Client: My target is the twitching motility protein PilT from Myxococcia, possibly a single domain of it: MRLLLDTHAALWAVSEPDALSVSAREAIVGAEEIRLSVVSPWELVIKSALGKLVLHRTVEDIWRELEREFAAQTLAVTLAHVLEVGRLAPHHGDPFDRLLIAQARVEGLTMVTRDRVFADYGVVVVRA

My starting design is a 91-residue minibinder: MNREQVILLIESIEDLLKKLEKEEDTPENRELKKVLKEALKEVKENGFIYGEDEEFKEVLQEKKKELKKIRSKIKDYKIKLMIQKIILRIN

Predicted starting complex, target first:
């Protein structure tokens, strides 16, 4: 499996693996590739700036640690990803989720997430 | 394998060896230590100069195969994740 982890799944895998499902833990340790998305730290920066999220570390420090622990490069947003958002049903998900869904579809990645909405868009999901 | 990749691979192997020093002396952990020490020696001796050589890459692919087999025998999730990181850095 080639995986795309959401932020919570990645953090739990490193710091609180008992919070992950058995399926998510097995998928992570057996994956052929693990990817992170630039969409996730972008969401963290915005939510922190708005006061909706209290972080005890900088987003940069958190994200560099995740990249190191998963031997992962963060997936950038491409034009193909942006155009794929326009093919998604217009009444679901927030902009961050919609872009993650689009990336998973274009790149052929399996999402590791607790958010069930990803499956509604034809993305293969491993429930975190 | 460029210089930065070699450094990160060495660090990942050393981190797991350090963790294993604190772990129970099981047959699985002894097998893992042996493969890790062999891999570490290879990367330190050849990775910086010969990182693009096919012979070096082939040796690392053999270590990756050995690590995948040992990973299936390990129960501790943290250790499995640390093995996984090394496997992914070998590519």
């Amino acid at each position: 499996m080639r995986l795309l982890l959401d932020t919570h799944a990645a953090l739990w895998a490193v710091s609180e693996p008992d919070a992950l499902s058995v399926s998510a833990r097995e998928a992570i340790v057996g994956a052929e590739e693990i990817r992170l998305s630039v969409v996730s730290p972008w969401e963290l920066v915005i939510k922190s700036a708005l006061g909706k999220l209290v972080l005890h570390r900088t987003v940069e420090d958190i994200w560099r640690e995740l990249e190191r622990e998963f031997a992962a490069q963060t997936l950038a947003v491409t034009l193909a990803h942006v155009l794929e958002v326009g093919r998604l049903a217009p009444h679901h998900g927030d902009p961050f989720d919609r872009l993650l869904i689009a990336q998973a579809r274009v790149e052929g990645l399996t999402m590791v997430t607790r958010d069930r909405v990803f499956a509604d868009y034809g993305v293969v999901v491993v429930r975190a | 394998m460029n210089r930065e990749q070699v450094i990160l691979l060495i660090e990942s192997i050393e981190d797991l060896l350090k963790k294993l020093e604190k772990e129970e002396d099981t047959p699985e952990n002894r097998e893992l230590k042996k493969v890790l020490k062999e891999a570490l020696k290879e990367v330190k001796e050849n990775g910086f100069i010969y990182g693009e050589d096919e012979e070096f890459k082939e040796v690392l692919q053999e270590k990756k195969k050995e690590l995948k087999k040992i990973r299936s025998k390990i129960k501790d999730y943290k250790i499995k994740l640390m093995i996984q990181k090394i496997i992914l850095r070998i590519n």

Where do they meet?

Consultant: Mostly along binder helix 4. Its Y77 rests on target P17, R25 and V29, while binder K80, L81 and Q84 gather around that same valine. Binder Q84 also hydrogen-bonds to the target backbone at I28 and A31. Further along, binder K85 forms a salt bridge with target E69, binder L88 meets target I34, and binder R89 reaches target A71 and the backbone of R68. From other helices, binder E11 pairs with target R68, and binder R71 hydrogen-bonds to the backbone of target V29.

All structures and outcomes here are computed predictions, plausible but unconfirmed by measurement.

Client: Does Y77M make this binder stickier to the target?

Consultant: No, it is predicted to be less sticky. The tyrosine ring spans target P17, R25 and V29, whereas methionine keeps only R25. Binder Q84 gains a hydrogen bond to the backbone of target V29, but a flexible chain seems a poor substitute for a broad ring. The starting design remains the running best.

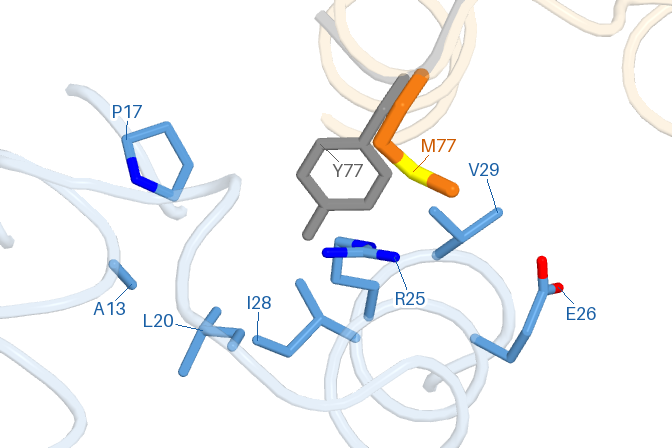
Y77M near target P17, R25 and V29, with the old side chain gray, the new one orange and target residues blue. Only one of the repeated predictions is pictured each time, with dashes for its possible hydrogen bonds; a bond that most other predictions lack is treated as absent in the text.

Client: Were the binder to carry L88M/R89Q, how would it fare?

Consultant: Likely worse than the running best. Methionine gives up leucine's contact with target I34 and only grazes E32 and A71. Glutamine stays against target A71 but loses arginine's hydrogen bond to the R68 backbone. The links from binder Q84 to target I28 and the salt bridge from binder K85 to target E69 also go. Either mutation could be responsible.

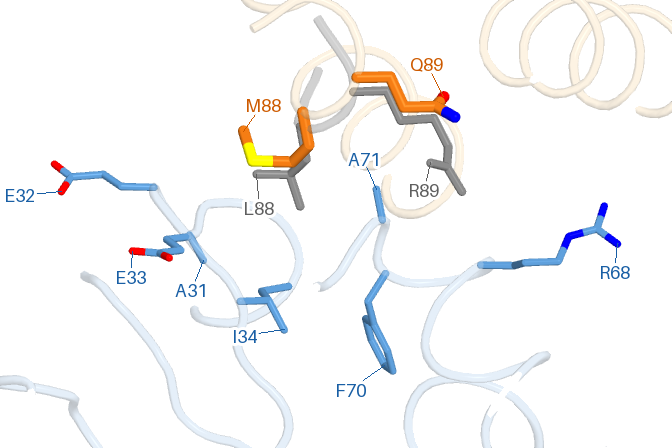
L88M/R89Q beside target E32, I34, R68 and A71.

Client: After R71E/L81I, does the binder attach better?

Consultant: No, it is predicted to attach far less well. Binder R71 and L81 both contact target V29 in the running best, but this design has no reliable placement. Glutamate cannot donate arginine's hydrogen bond, and isoleucine branches closer to the helix backbone, so either may disturb the fit.

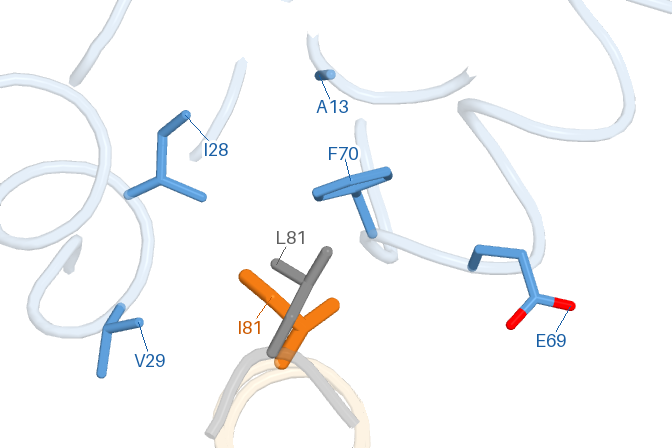
L81I with target I28, V29, E69 and F70.

Client: Tell me if Y77F compromises binding.

Consultant: It doesn't; it strengthens predicted binding. Phenylalanine keeps the ring against target P17, R25 and V29 and adds A13, perhaps because removing the hydroxyl lets it settle against that small nonpolar side chain. Elsewhere, binder L88 gains contact with target E32, and binder Q84 loses its bond to target I28. This design becomes the running best.

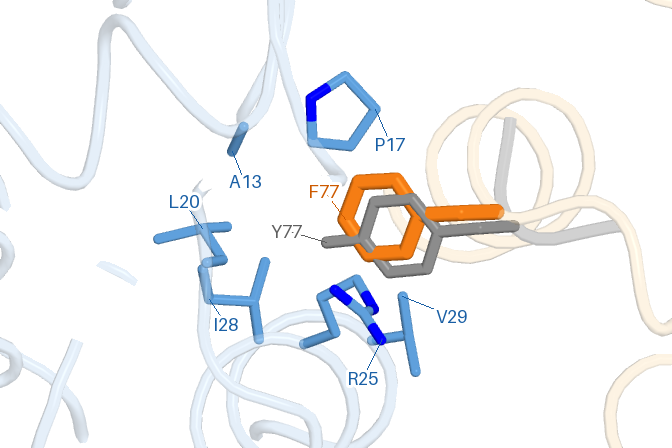
Y77F among target A13, P17, R25 and V29.

Client: Which way does F77Y/L88R shift affinity?

Consultant: Downward; predicted affinity drops sharply. Tyrosine here loses target A13 and P17. Arginine keeps leucine's contact with target I34, trades E32 for A71, and hydrogen-bonds to the backbone at I28, A31 and F70, while binder K85 loses its salt bridge. Burying a charge may cost more than those new bonds repay, though the two mutations aren't separated.

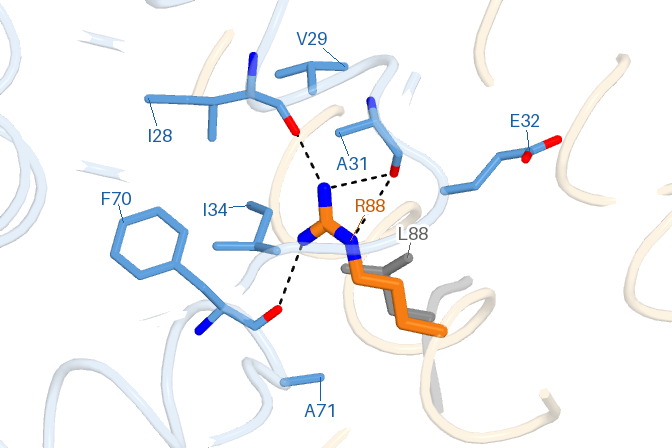
L88R with target I28, A31, I34, F70 and A71.

Client: Is the D15E design better, worse or the same as the running best?

Consultant: About the same, by prediction. Binder D15, on helix 1, has no steady target contact in the running best. The longer glutamate comes near target E69, another negative charge, apparently at little cost. The mutation isn't kept.

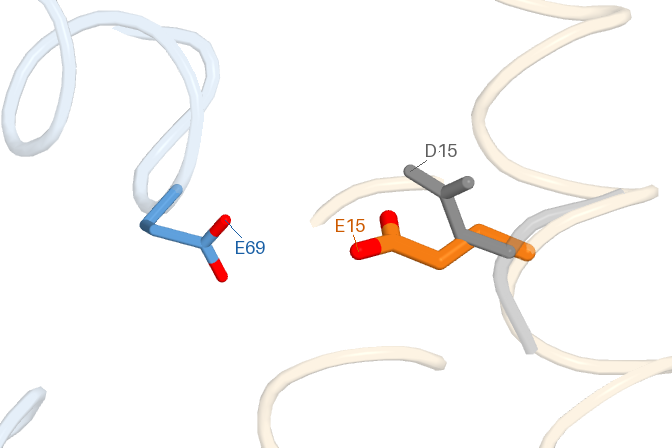
D15E near target E69.

Client: Does K80Q/Q84N/L88I make the binder stickier?

Consultant: Yes, it is modelled as stickier. Glutamine at 80 leans on target V29 as lysine does. Asparagine at 84 keeps the hydrogen bond to the target backbone at A31 and adds I28 and V29, suggesting that the shorter amide fits this stretch well. Isoleucine at 88 holds target I34 and exchanges E32 for A71. Binder K85 also gains target A71, though it loses its salt bridge with E69. No single mutation can take the credit, and all three join Y77F in the running best.

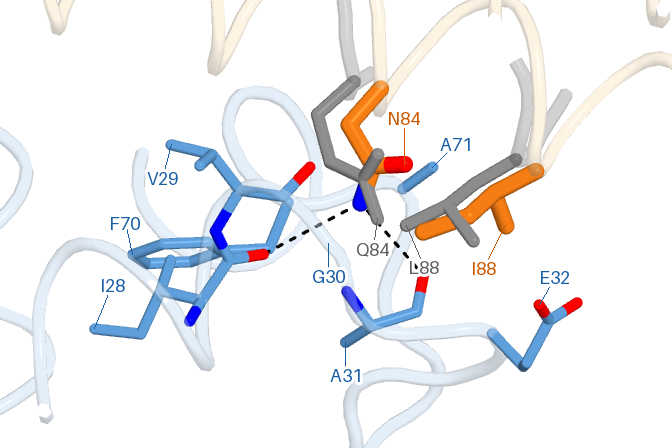
Q84N/L88I beside target I28, V29, A31 and A71.

Client: How would the binder fare with E11K/R89H?

Consultant: Likely worse than the running best. Binder E11 only brushes target R68 at this stage, and lysine finds no lasting partner. Histidine at 89 retains target A71. Binder K85 shifts off target E69 and A71 to bond with the R68 backbone. That shift, or reversing a charge near the target's arginine, may explain the loss.

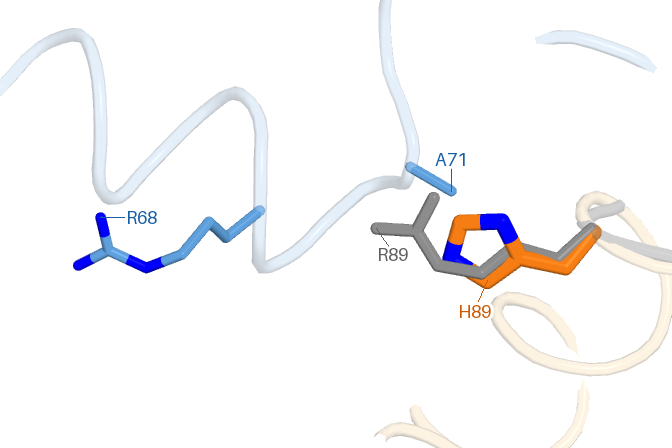
R89H beside target R68 and A71.

Client: Does it attach better after E11Q/R89W?

Consultant: No, it is expected to attach far less well. Glutamine loses the faint contact that binder E11 makes with target R68, and tryptophan lies against target A71 as arginine does. These small contact changes don't explain so large a drop.

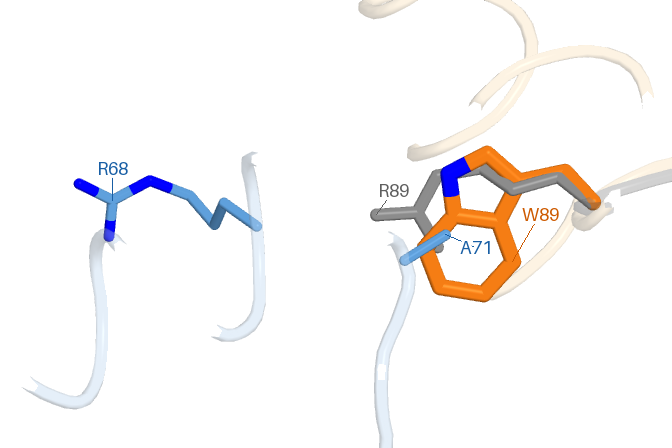
R89W beside target R68 and A71.

Client: Tell me if D15E/E58K/Q80K compromises binding.

Consultant: No, predicted binding is intact, at about the same level. Glutamate at 15 again approaches target E69, and position 58 on binder helix 3 makes no steady contact with either charge. Lysine at 80 covers target V29 like glutamine, probably through the carbon stem they share. Binder N84 loses its bond to the target V29 backbone without evident penalty. The running best is unchanged.

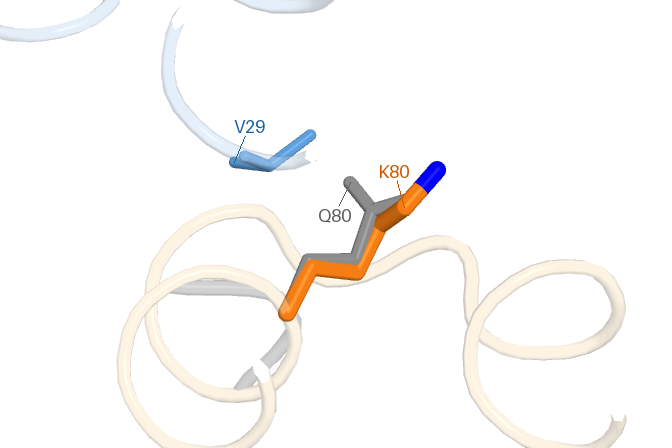
Q80K next to target V29.

Client: Predict the direction in which R71Y/L81Q/K85R shifts affinity.

Consultant: Downward; affinity likely drops a long way. Tyrosine at 71 keeps the backbone bond to target V29 and also rests against it. Glutamine at 81 keeps leucine's contact with target F70 and adds a backbone bond to E69. Arginine at 85 leaves target A71, forms a salt bridge with E69 and bonds to the R68 backbone, but sits near that residue's positive charge. Binder F77 loses target A13. Repulsion, or a polar group in leucine's greasy place, may outweigh the added bonds.

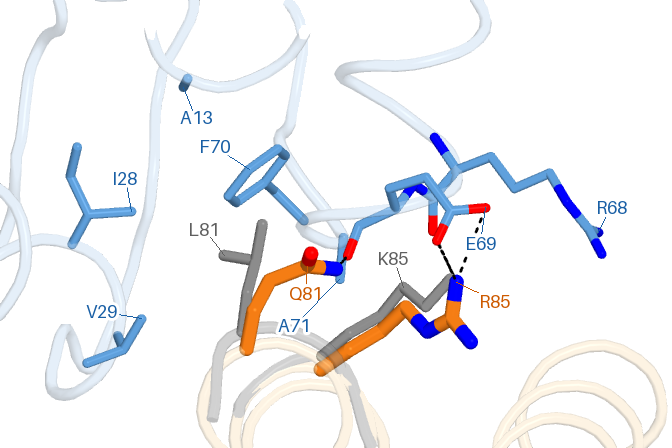
L81Q/K85R with target R68, E69, F70 and A71.

Client: Is Q80F/N84G/I88V better, worse or the same?

Consultant: Far worse in the prediction, with no dependable bound arrangement to inspect. In the running best these positions cover target V29, the nearby backbone, I34 and A71. Glycine removes the bonding amide and tends to destabilize helices, valine has less reach than isoleucine, and phenylalanine adds bulk. Any of these could contribute.

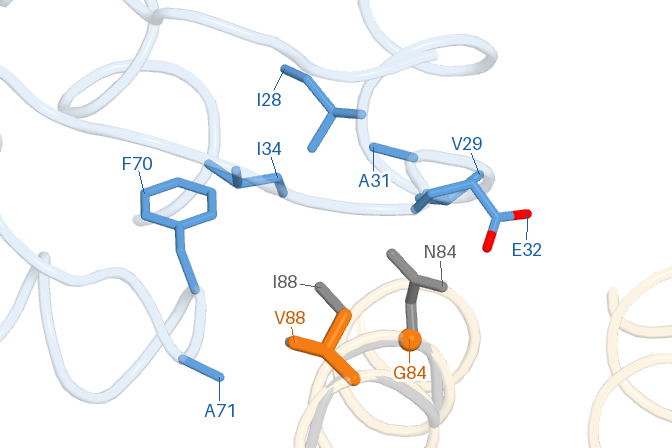
N84G/I88V laid onto the earlier design's pose, with target I28, V29, A31, I34 and A71.

Client: Does F77Y alone make the running best stickier?

Consultant: No, it is predicted to be about equally sticky. Tyrosine keeps target P17, R25 and V29, and replaces the nonpolar contact with A13 by a hydrogen bond to its backbone. Phenylalanine's earlier advantage therefore seems to depend on the surrounding residues. Binder F77 stays.

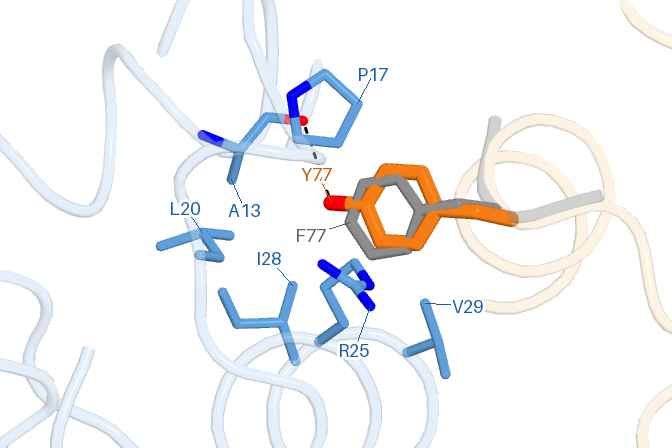
F77Y among target A13, P17, R25 and V29.

Client: Were the binder to carry R71F/I88F, how would it fare?

Consultant: Likely far worse, and its position on the target becomes uncertain. A phenylalanine side chain at 71 cannot supply arginine's hydrogen bond to the target V29 backbone, and a ring at 88 may be too large for isoleucine's place against target I34 and A71. Both are inferences from chemistry.

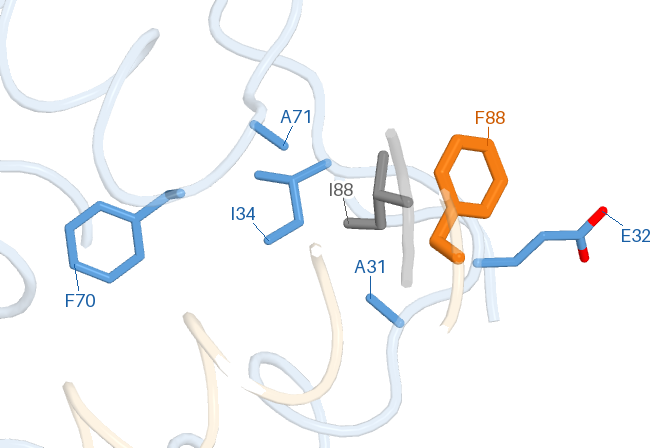
I88F with target E32, I34, F70 and A71.

Client: After A39L/I49K, does the binder attach better?

Consultant: Yes, it is predicted to attach better. Binder position 39 lies in helix 2 and position 49 in a loop, and neither steadily touches the target before or after, so the contacts don't explain the gain. Leucine might firm up the binder's fold, or lysine might suit an exposed loop. Both mutations enter the running best.

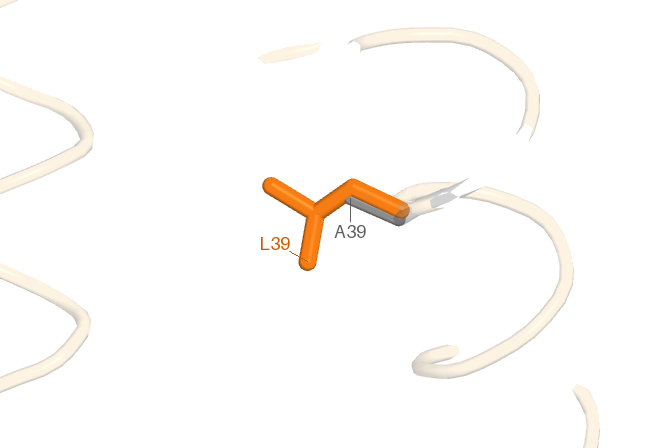
A39L, with no target residue close enough to be drawn.

Client: Tell me if N84W compromises binding.

Consultant: Yes, predicted binding is badly compromised. Tryptophan spreads over target V29, I34 and F70 and keeps the backbone bond to A31, but loses those to I28 and V29. Its neighbours rearrange, with binder I88 and R89 leaving target A71 and binder K85 leaving target E69. Since this is a lone mutation, position 84 is responsible, probably because a compact amide suits the target backbone and a large ring displaces other contacts.

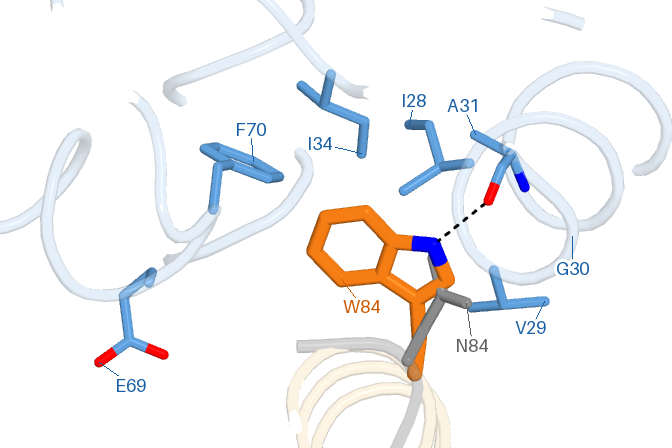
N84W among target I28, V29, A31, I34 and F70.

Client: In which direction does D15N/R71I/I88L move affinity?

Consultant: Downward; affinity likely drops. In the current running best, binder D15 forms a salt bridge with target R68, which neutral asparagine loses. Isoleucine at 71 touches target V29 without arginine's backbone bond, and binder N84 loses its own bond there. Leucine at 88 keeps target I34 but swaps A71 for E32. The lost polar links are plausible causes, though none is isolated.

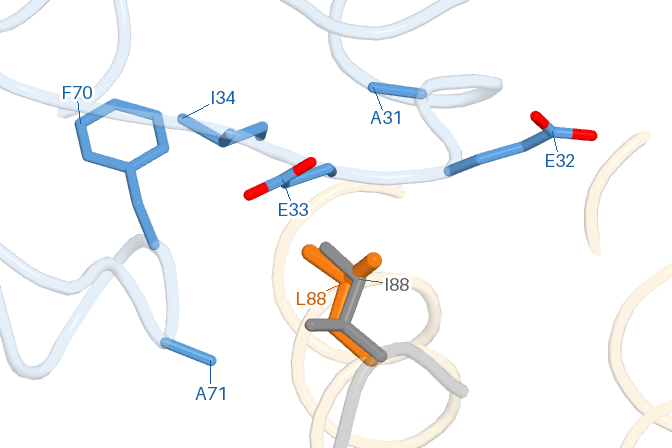
I88L beside target E32, I34 and A71.

Client: Is L81F/I88L better, worse or the same as the running best?

Consultant: Worse, as computed. Phenylalanine at 81 keeps target F70 and extends to I28 and E69, while leucine at 88 again trades target A71 for E32. Binder K85 gains a salt bridge with target E69, but binder D15 loses its own with target R68. Both designs containing I88L fall behind, which hints at a preference for isoleucine without proving it.

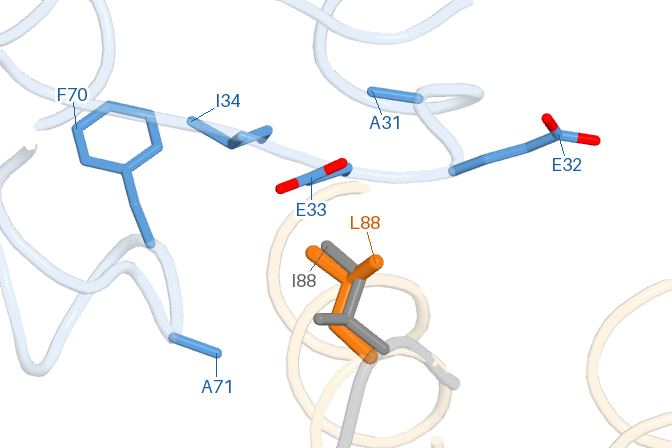
I88L with target E32, I34, F70 and A71.

Client: Does Q80L/R89I make the binder stickier?

Consultant: No, it is expected to be about equally sticky. Leucine takes over glutamine's contact with target V29, and isoleucine takes over arginine's with target A71, so nonpolar surface may be enough at both places. Binder K85 moves from target E69 to the R68 backbone, and binder I88 loses target A71. Neither mutation is kept.

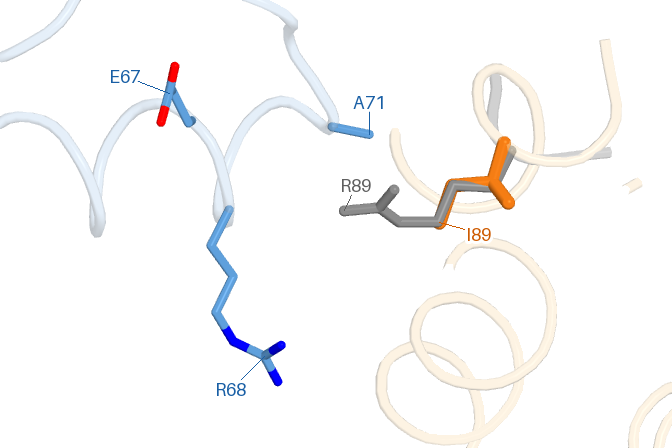
R89I near target E67, R68 and A71.

Client: Which design is best overall?

Consultant: The one carrying A39L/I49K/Y77F/K80Q/Q84N/L88I. It is predicted to bind far better than the start, and its interface is modelled with confidence. Its sequence is: MNREQVILLIESIEDLLKKLEKEEDTPENRELKKVLKELLKEVKENGFKYGEDEEFKEVLQEKKKELKKIRSKIKDFKIQLMINKIIIRIN

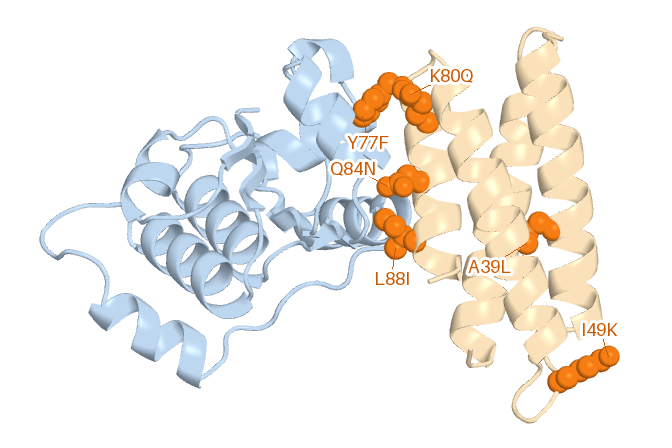
The whole final complex, with the target pale blue, the binder pale orange and side chains that differ from the start as orange spheres.

Client: What does this target want from a binder?

Consultant: The predictions favor a helix that combines nonpolar contact with hydrogen bonds to the target backbone around V29. At binder 77 they favor an aromatic ring across target P17, R25 and V29, with phenylalanine matching or beating tyrosine. At binder 84 they favor a small amide facing target I28, V29 and A31, and at binder 88 an isoleucine against target I34 and A71, although those two gains come as part of one package.

The best design also keeps binder R71 bonded to the target V29 backbone and binder L81 against target F70. Every design replacing either does worse, though always with several mutations at once. Salt bridges join binder D15 to target R68 and binder K78 to target E69, where binder K85 also rests. Binder 80 appears tolerant, accepting glutamine, lysine or leucine.

The clearest things to avoid are methionine at binder 77 and tryptophan at 84. Combined mutations also cast doubt on glycine at 84, a charge or ring at 88, and rings at 89. Extra contacts alone are a poor guide, since several designs add them and still lose predicted affinity.